Student: What is the target, and where does the antibody sit on it?

Tutor: It is FlgB, a rod protein of the flagellar basal body, from Actinomycetes. The site is a mostly helical surface that mixes hydrophobic side chains with glutamines and arginines. Every structure and every shift in binding here is predicted rather than measured.

Student: The target sequence is: MPFAVSDAVSQVLATALDGVSLRQRVIADNIANVDTPGFRATSVDFETQLRAAIDDGAFTAREGAPVDTGATTTPTDTPVGANGNNVDLRKETMGAIQSQFQYQMLTRAVSDRFNLVKTAATGQ

The starting antibody Fv is: VH: QVQLVQSGAEVKKPGASVKVSCKAFGYSFLKYGIHWVRQAPGQGLEWVGWIIPALDLTNYAQKFQGRVTMTRDTSISTAYMELSRLRSDDTAVYYCARMPILPPFVNFLDYWGQGTMVTVSS VL: DIQMTQSPSSVSASVGDRVTIACRASQSIVFPLNWYQQRPGKAPQLLIYAASTLQSGVPSRFSGSGSGTDFTLTINSLQPEDFATYYCQQDFFFRSTFGGGTKLEIK

This is the structural model for those sequences.
């Protein structure tokens, strides 16, 4: 593997962290509005755009800065209740737990990559 | 004002079971998790497990797997912990504590019940 | 599972002193570490979450720092009401463990 790949990997991880952070904010808004008349829930898909960006070679920068892949929010299709609200608290709660697992996995991967790069540079 | 109110003290014999209740006040019960933590006399805190009431989803510490059951009744905003096949070293104060599921998305225990003393003696 | 080692197990200090309590994880947890204060005969209370963020109502003399495996709680200008036992907690991947506790005795 060429050493230049390490910068691209860092950029992918930073972009994924931004995607998870957006998802968490959207889930928080949905849960906060579970009882708000007329509120319509949204969801985030960043993985499809991230995967496409990787396949298209968008990650070539040497910096670890995130790439804007155009992650989107879209309305959910969950049933609309009597008050015009379609928040599904069970779905959103599961999403909150899953997004926290994703966040912890990504922060661990960033930490492990830093340690790997440090080991390669120092021989330790 | 957020409050968790637990059931009263229990005295049990070895081999029996105990069920401790934790009633939530002042917040939306389904938007938070509930942890159970115990403390033997003079000892530190020991995590027993958690329940996510909205999902009826549980996770138990390895030590208690097979002996603990956590349940809830969402209609009365109450969580329960049942511990079976009690031993003398289960003597402890059992706490329930609330875990936010919303931002900052860190599993901390922001409000605690008053504790329930469970004494196991022959 | 992740083991949390707290040190010292007890410390005695005077009002006005600066006290530092350490907590070490057996493997990297990066960020999700919390601190609790327990006064004698009372339930624990959240003091610090996410390593360094003070819970609402906690005096600014408390501070937390660290990441990865090594975390500290610092109390600047110790007050008489700070007599308590302090616990760290990790909750990496929703499996919580607590440190053994540090008993702070004030003269």

How do we refer to their residues?

Tutor: H: and L: mark the heavy and light chains, numbered sequentially rather than by an antibody scheme. Target residues have no prefix. Each variant is compared with the parent, the best design so far.

Student: What happens with H:p.Ile101Thr and L:p.Phe92Glu?

Tutor: The variant ranks far worse. In the parent, H:Ile101 in CDR-H3 rests on Thr93, and L:Phe92 in CDR-L3 lies against Gln104 and Arg108. Losing hydrophobic surface at both positions may be the cost, but the variant has no reliable pose in which to check that.

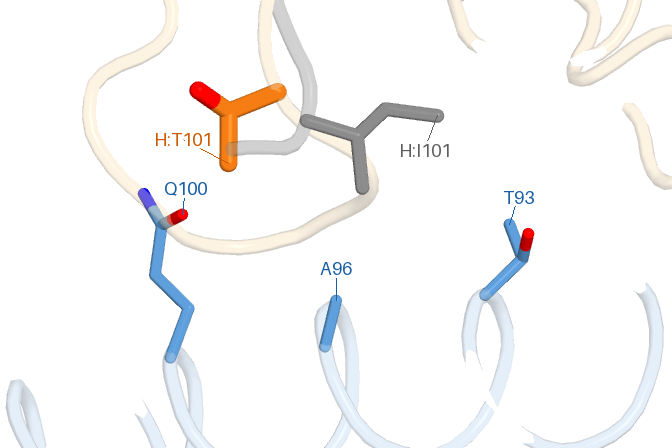
H:p.Ile101Thr is overlaid on the parent's pose near Thr93, Ala96 and Gln100, with the old side chain gray, the new one orange and target residues blue. Each close-up shows one of several predicted models, with close polar atoms joined by dashes; the text goes by what most predictions agree on, which may be fewer bonds.

Student: And H:p.Leu55Glu with H:p.Leu102Trp?

Tutor: The modelled interaction gets much weaker. H:Leu55 in CDR-H2 normally nestles against Arg90, Thr93 and Met94, while H:Leu102 in CDR-H3 meets Ile31. The variant cannot be placed with confidence. Glutamate may bury a charge, or tryptophan may be too bulky.

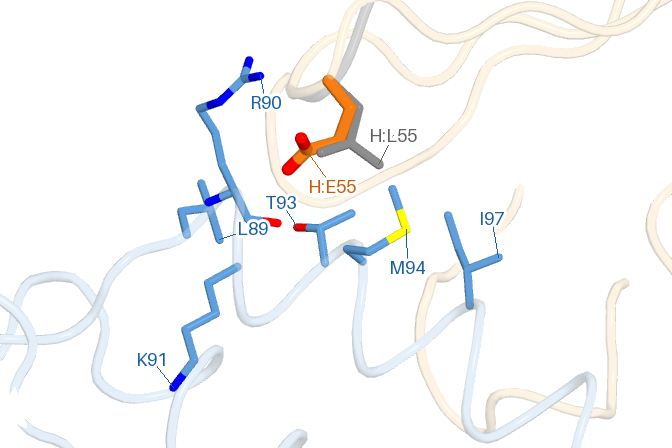
H:p.Leu55Glu is laid onto the parent's pose beside Arg90, Thr93 and Met94.

Student: How about H:p.Ala54Trp and L:p.Phe92Ser?

Tutor: That pair is inferior by the score. H:Trp54 in CDR-H2 reaches Leu89 and Arg90, but lacks alanine's backbone hydrogen bond to Arg90 and its contact with Thr93. L:Ser92 loses Arg108 and only grazes Gln104. Although L:Val30 picks up Gln104, H:Leu30 leaves Leu89, H:Lys31 leaves Ile31 and H:Ile52 leaves Ile97, which suggests that the heavy chain sits less snugly.

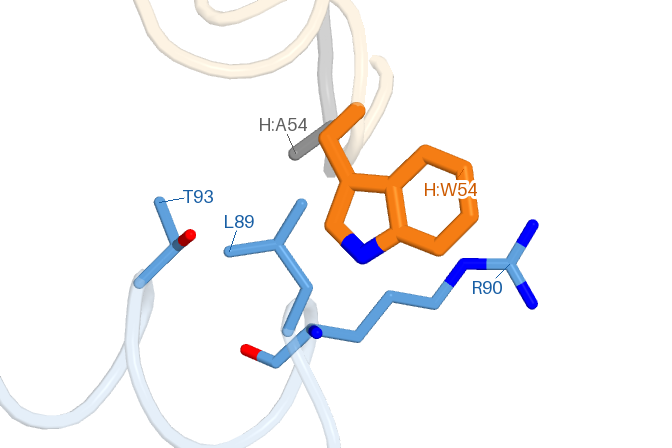
H:p.Ala54Trp is shown with Leu89, Arg90 and Thr93.

Student: What do H:p.Phe105Leu and L:p.Asp91Lys do?

Tutor: They rank worse. H:Phe105 in CDR-H3 touches Gln24 and makes a backbone hydrogen bond to Gln100; leucine meets Tyr103 instead. H:Pro104 takes over Gln24 while H:Pro103 loses Ala28, so the loop seems to shift. In CDR-L3, L:Asp91 only brushes Gln104, and lysine finds no lasting partner.

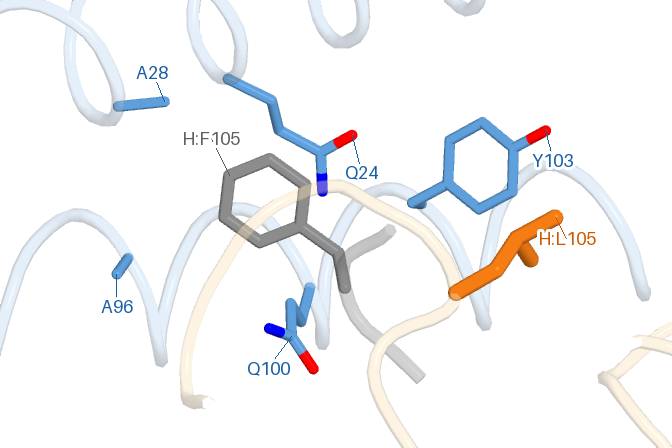
H:p.Phe105Leu appears among Gln24, Ala28, Gln100 and Tyr103.

Student: What about H:p.Pro103Leu with L:p.Ser28Gln?

Tutor: The modelled interaction gets weaker. In CDR-L1, L:Gln28 replaces serine's faint contacts with hydrogen bonds to Ser111 and Asn115, plus a backbone one to Arg108. But H:Leu103 gives up proline's contact with Ala28 and merely skims Gln24 and Gln100. Perhaps the proline's fit and rigidity are worth more than the added bonds.

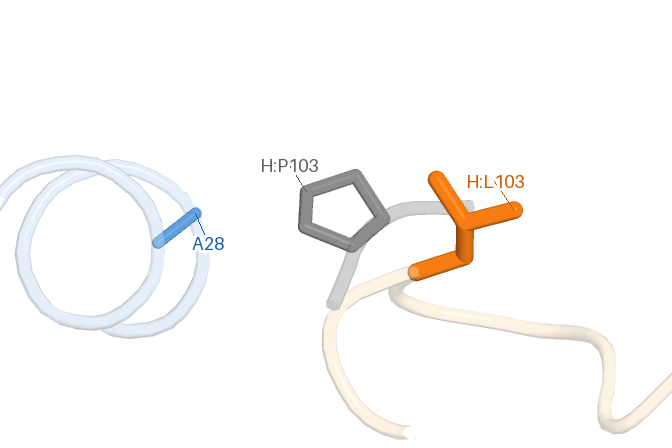
H:p.Pro103Leu is drawn next to Ala28.

Student: And H:p.Leu30Trp with L:p.Phe93Trp?

Tutor: By the score, it is far inferior. The parent's H:Leu30 in CDR-H1 leans on Leu89. Its L:Phe93 in CDR-L3 fits against Phe101, Gln104 and Met105, with a backbone hydrogen bond to Gln104. Either tryptophan might overcrowd its site, though no trustworthy pose emerges to show it.

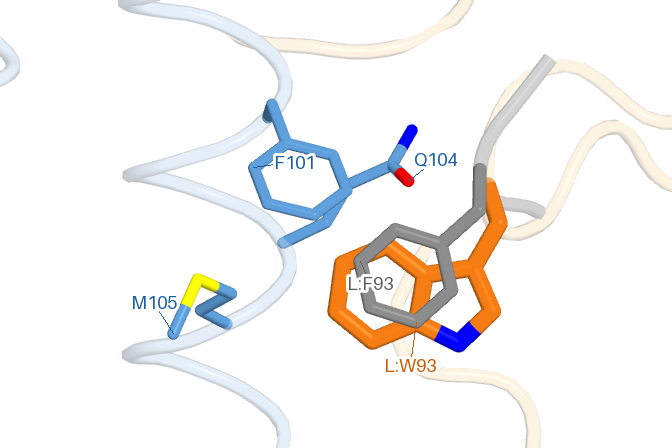
L:p.Phe93Trp is shown with Phe101, Gln104 and Met105.

Student: How do H:p.Leu55Ile and H:p.Phe105Tyr fare?

Tutor: They rank about the same, so the parent stays. H:Ile55 keeps leucine's contacts with Arg90, Thr93 and Met94. H:Tyr105 loses the contact with Gln24 but retains the backbone bond to Gln100. These conservative changes appear tolerated together.

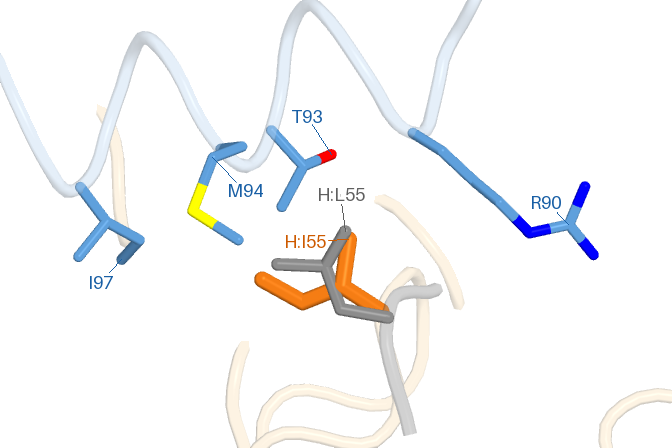
H:p.Leu55Ile is seen beside Arg90, Thr93, Met94 and Ile97.

Student: What of H:p.Ile52Arg with H:p.Phe105Leu?

Tutor: This variant ranks far worse. H:Ile52 in CDR-H2 ordinarily lies against Ile97, a hydrophobic pairing that a long, charged arginine probably disrupts. The new contacts are too uncertain to describe. Leucine at H:105 has now featured in two inferior variants, which casts suspicion on it without isolating its effect.

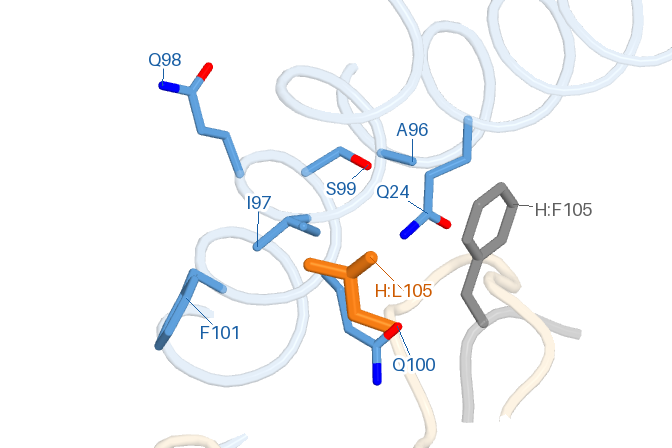
H:p.Phe105Leu is superimposed on the parent's pose near Gln24, Ile97 and Gln100.

Student: And H:p.Ala54Gln with H:p.Leu57Met?

Tutor: The modelled interaction gets stronger, and this variant becomes the parent. H:Gln54 keeps alanine's backbone bond to Arg90 and its contact with Thr93, while also pressing against Leu89 and Arg90. Nearby in CDR-H2, H:Met57 settles onto Met94, which leucine hardly reaches. H:Leu30 loses its hold on Leu89, but fuller coverage of this helix plausibly outweighs that.

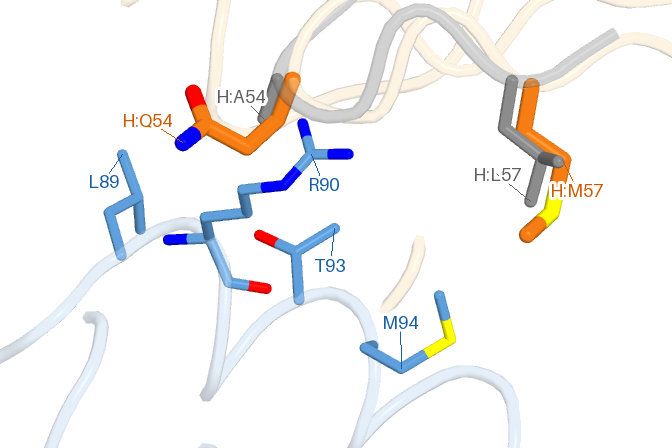
H:p.Ala54Gln and H:p.Leu57Met are shown with Leu89, Arg90, Thr93 and Met94.

Student: What follows from H:p.Gln54Val and L:p.Phe93Leu?

Tutor: The result is superior by the score, and both changes carry forward. H:Val54 and L:Leu93 keep their predecessors' partners and backbone bonds. Elsewhere, H:Pro103 gains Ile27 and Ala96, L:Val30 gains contact with Arg108, and H:Phe105 loses Gln24. Contacts at the changed positions don't explain the improvement; smaller side chains may let the surfaces settle together.

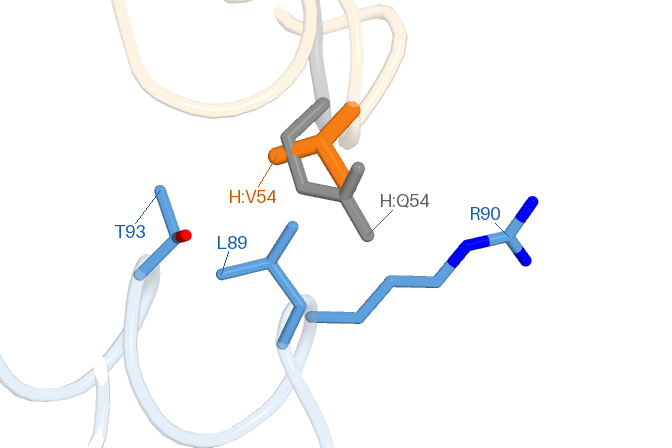
H:p.Gln54Val is drawn beside Leu89, Arg90 and Thr93.

Student: How about L:p.Val30Ser with L:p.Leu93Gln?

Tutor: The modelled interaction is essentially unchanged, and the parent is kept. In CDR-L1, L:Ser30 stays against Thr107 and hydrogen-bonds to it, but drops valine's contact with Arg108. L:Gln93 still meets Phe101 and Met105 and keeps the backbone bond, adding hydrogen bonds to Gln104 and the backbone of Phe101. L:Phe31 gains Thr107 and L:Phe92 gains Met105, while H:Ile52 loses Ile97. The new bonds may only repay the cost of taking polar groups out of water.

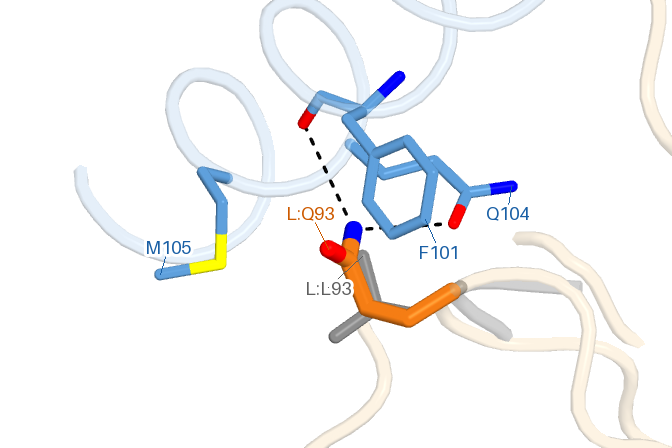
L:p.Leu93Gln appears with Phe101, Gln104 and Met105.

Student: And H:p.Leu55Phe with H:p.Met57Phe?

Tutor: That ranks far worse. H:Phe55 holds Thr93 and Met94 but loses Arg90, and H:Phe57 leaves Met94 without finding another stable contact. H:Pro103 also loses Ile27. Rigid rings seem to follow this helix less well than aliphatic side chains, though either change could be responsible.

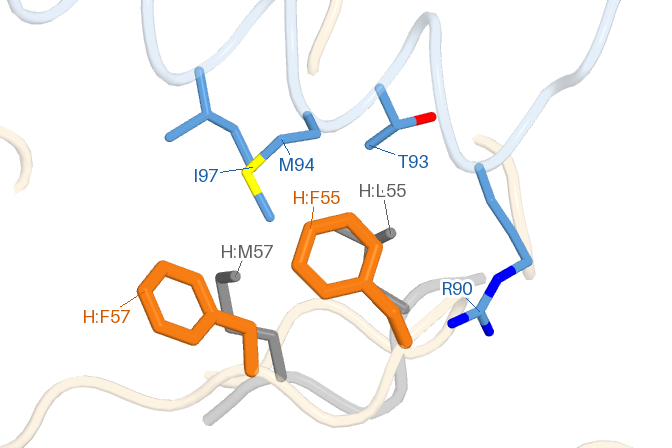
H:p.Leu55Phe and H:p.Met57Phe are shown near Arg90, Thr93, Met94 and Ile97.

Student: What happens with H:p.Leu102Val and L:p.Pro32Asn?

Tutor: The variant ranks better and becomes the parent. H:Val102 keeps Ile31 and adds Ala28. In CDR-L1, L:Asn32 hydrogen-bonds to Gln104, where proline has no consistent contact. H:Ile101 loses Thr93 and H:Pro103 loses Ile27. The gain may come from valine's fit, the new bond or both.

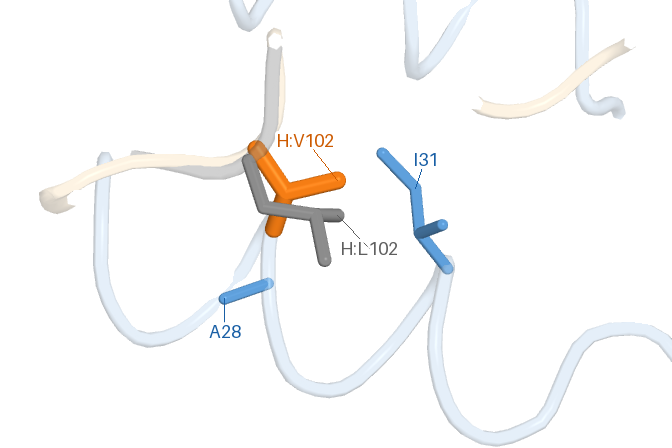
H:p.Leu102Val is seen with Ala28 and Ile31.

Student: And H:p.Leu30Phe with L:p.Leu93Asn?

Tutor: It is inferior by the score. H:Phe30 rests on Leu89, which leucine by now only brushes. However, L:Asn93 keeps just the backbone bond to Gln104, losing Phe101 and Met105, and the bond from L:Asn32 to Gln104 disappears. Asparagine probably lacks both leucine's hydrophobic surface and glutamine's reach.

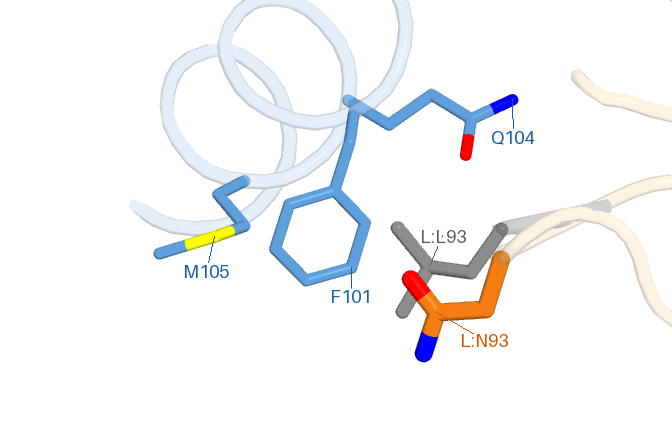
L:p.Leu93Asn is drawn with Phe101, Gln104 and Met105.

Student: Which design comes out best overall?

Tutor: The one carrying H:p.Ala54Val, H:p.Leu57Met, H:p.Leu102Val, L:p.Pro32Asn and L:p.Phe93Leu relative to the start. It ranks far better than the start, and its interface is predicted with confidence.

Its sequence is: VH: QVQLVQSGAEVKKPGASVKVSCKAFGYSFLKYGIHWVRQAPGQGLEWVGWIIPVLDMTNYAQKFQGRVTMTRDTSISTAYMELSRLRSDDTAVYYCARMPIVPPFVNFLDYWGQGTMVTVSS VL: DIQMTQSPSSVSASVGDRVTIACRASQSIVFNLNWYQQRPGKAPQLLIYAASTLQSGVPSRFSGSGSGTDFTLTINSLQPEDFATYYCQQDFLFRSTFGGGTKLEIK

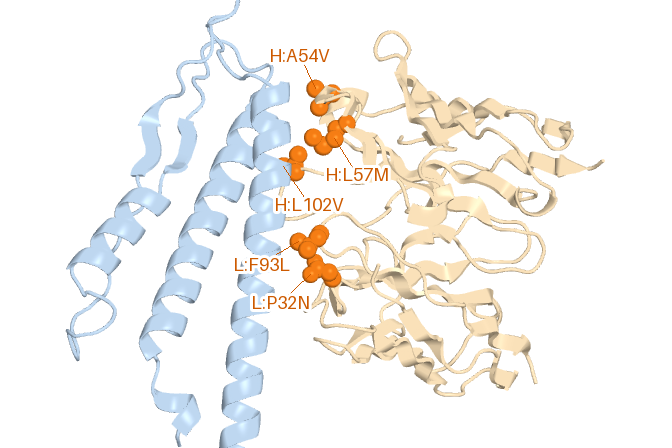
The whole final complex is shown with the target pale blue, the binder pale orange and the side chains that differ from the start as orange spheres.

Student: So what does this target want from a binder?

Tutor: The predictions favor compact or flexible hydrophobic side chains in CDR-H2: H:Ile52 on Ile97, H:Val54 on Leu89, Arg90 and Thr93, leucine or isoleucine at H:55, and H:Met57 on Met94. In CDR-H3 they favor H:Val102 against Ala28 and Ile31, H:Pro103 against Gln24 and Ala96, and an aromatic residue at H:105.

On the light chain they favor L:Phe92 against Gln104 and Arg108, and a hydrogen-bonding L:Asn32 facing Gln104. L:93 should reach Phe101 and Met105, as leucine or glutamine does. L:Phe94, never varied, covers Ile97, Gln100 and Phe101.

Because the changes come in pairs, these preferences are inferences. With that caution, the predictions argue against tryptophan at the positions tried, rings at H:55 and H:57 together, charges in place of hydrophobic contacts, and extra hydrogen bonds bought at the expense of close packing.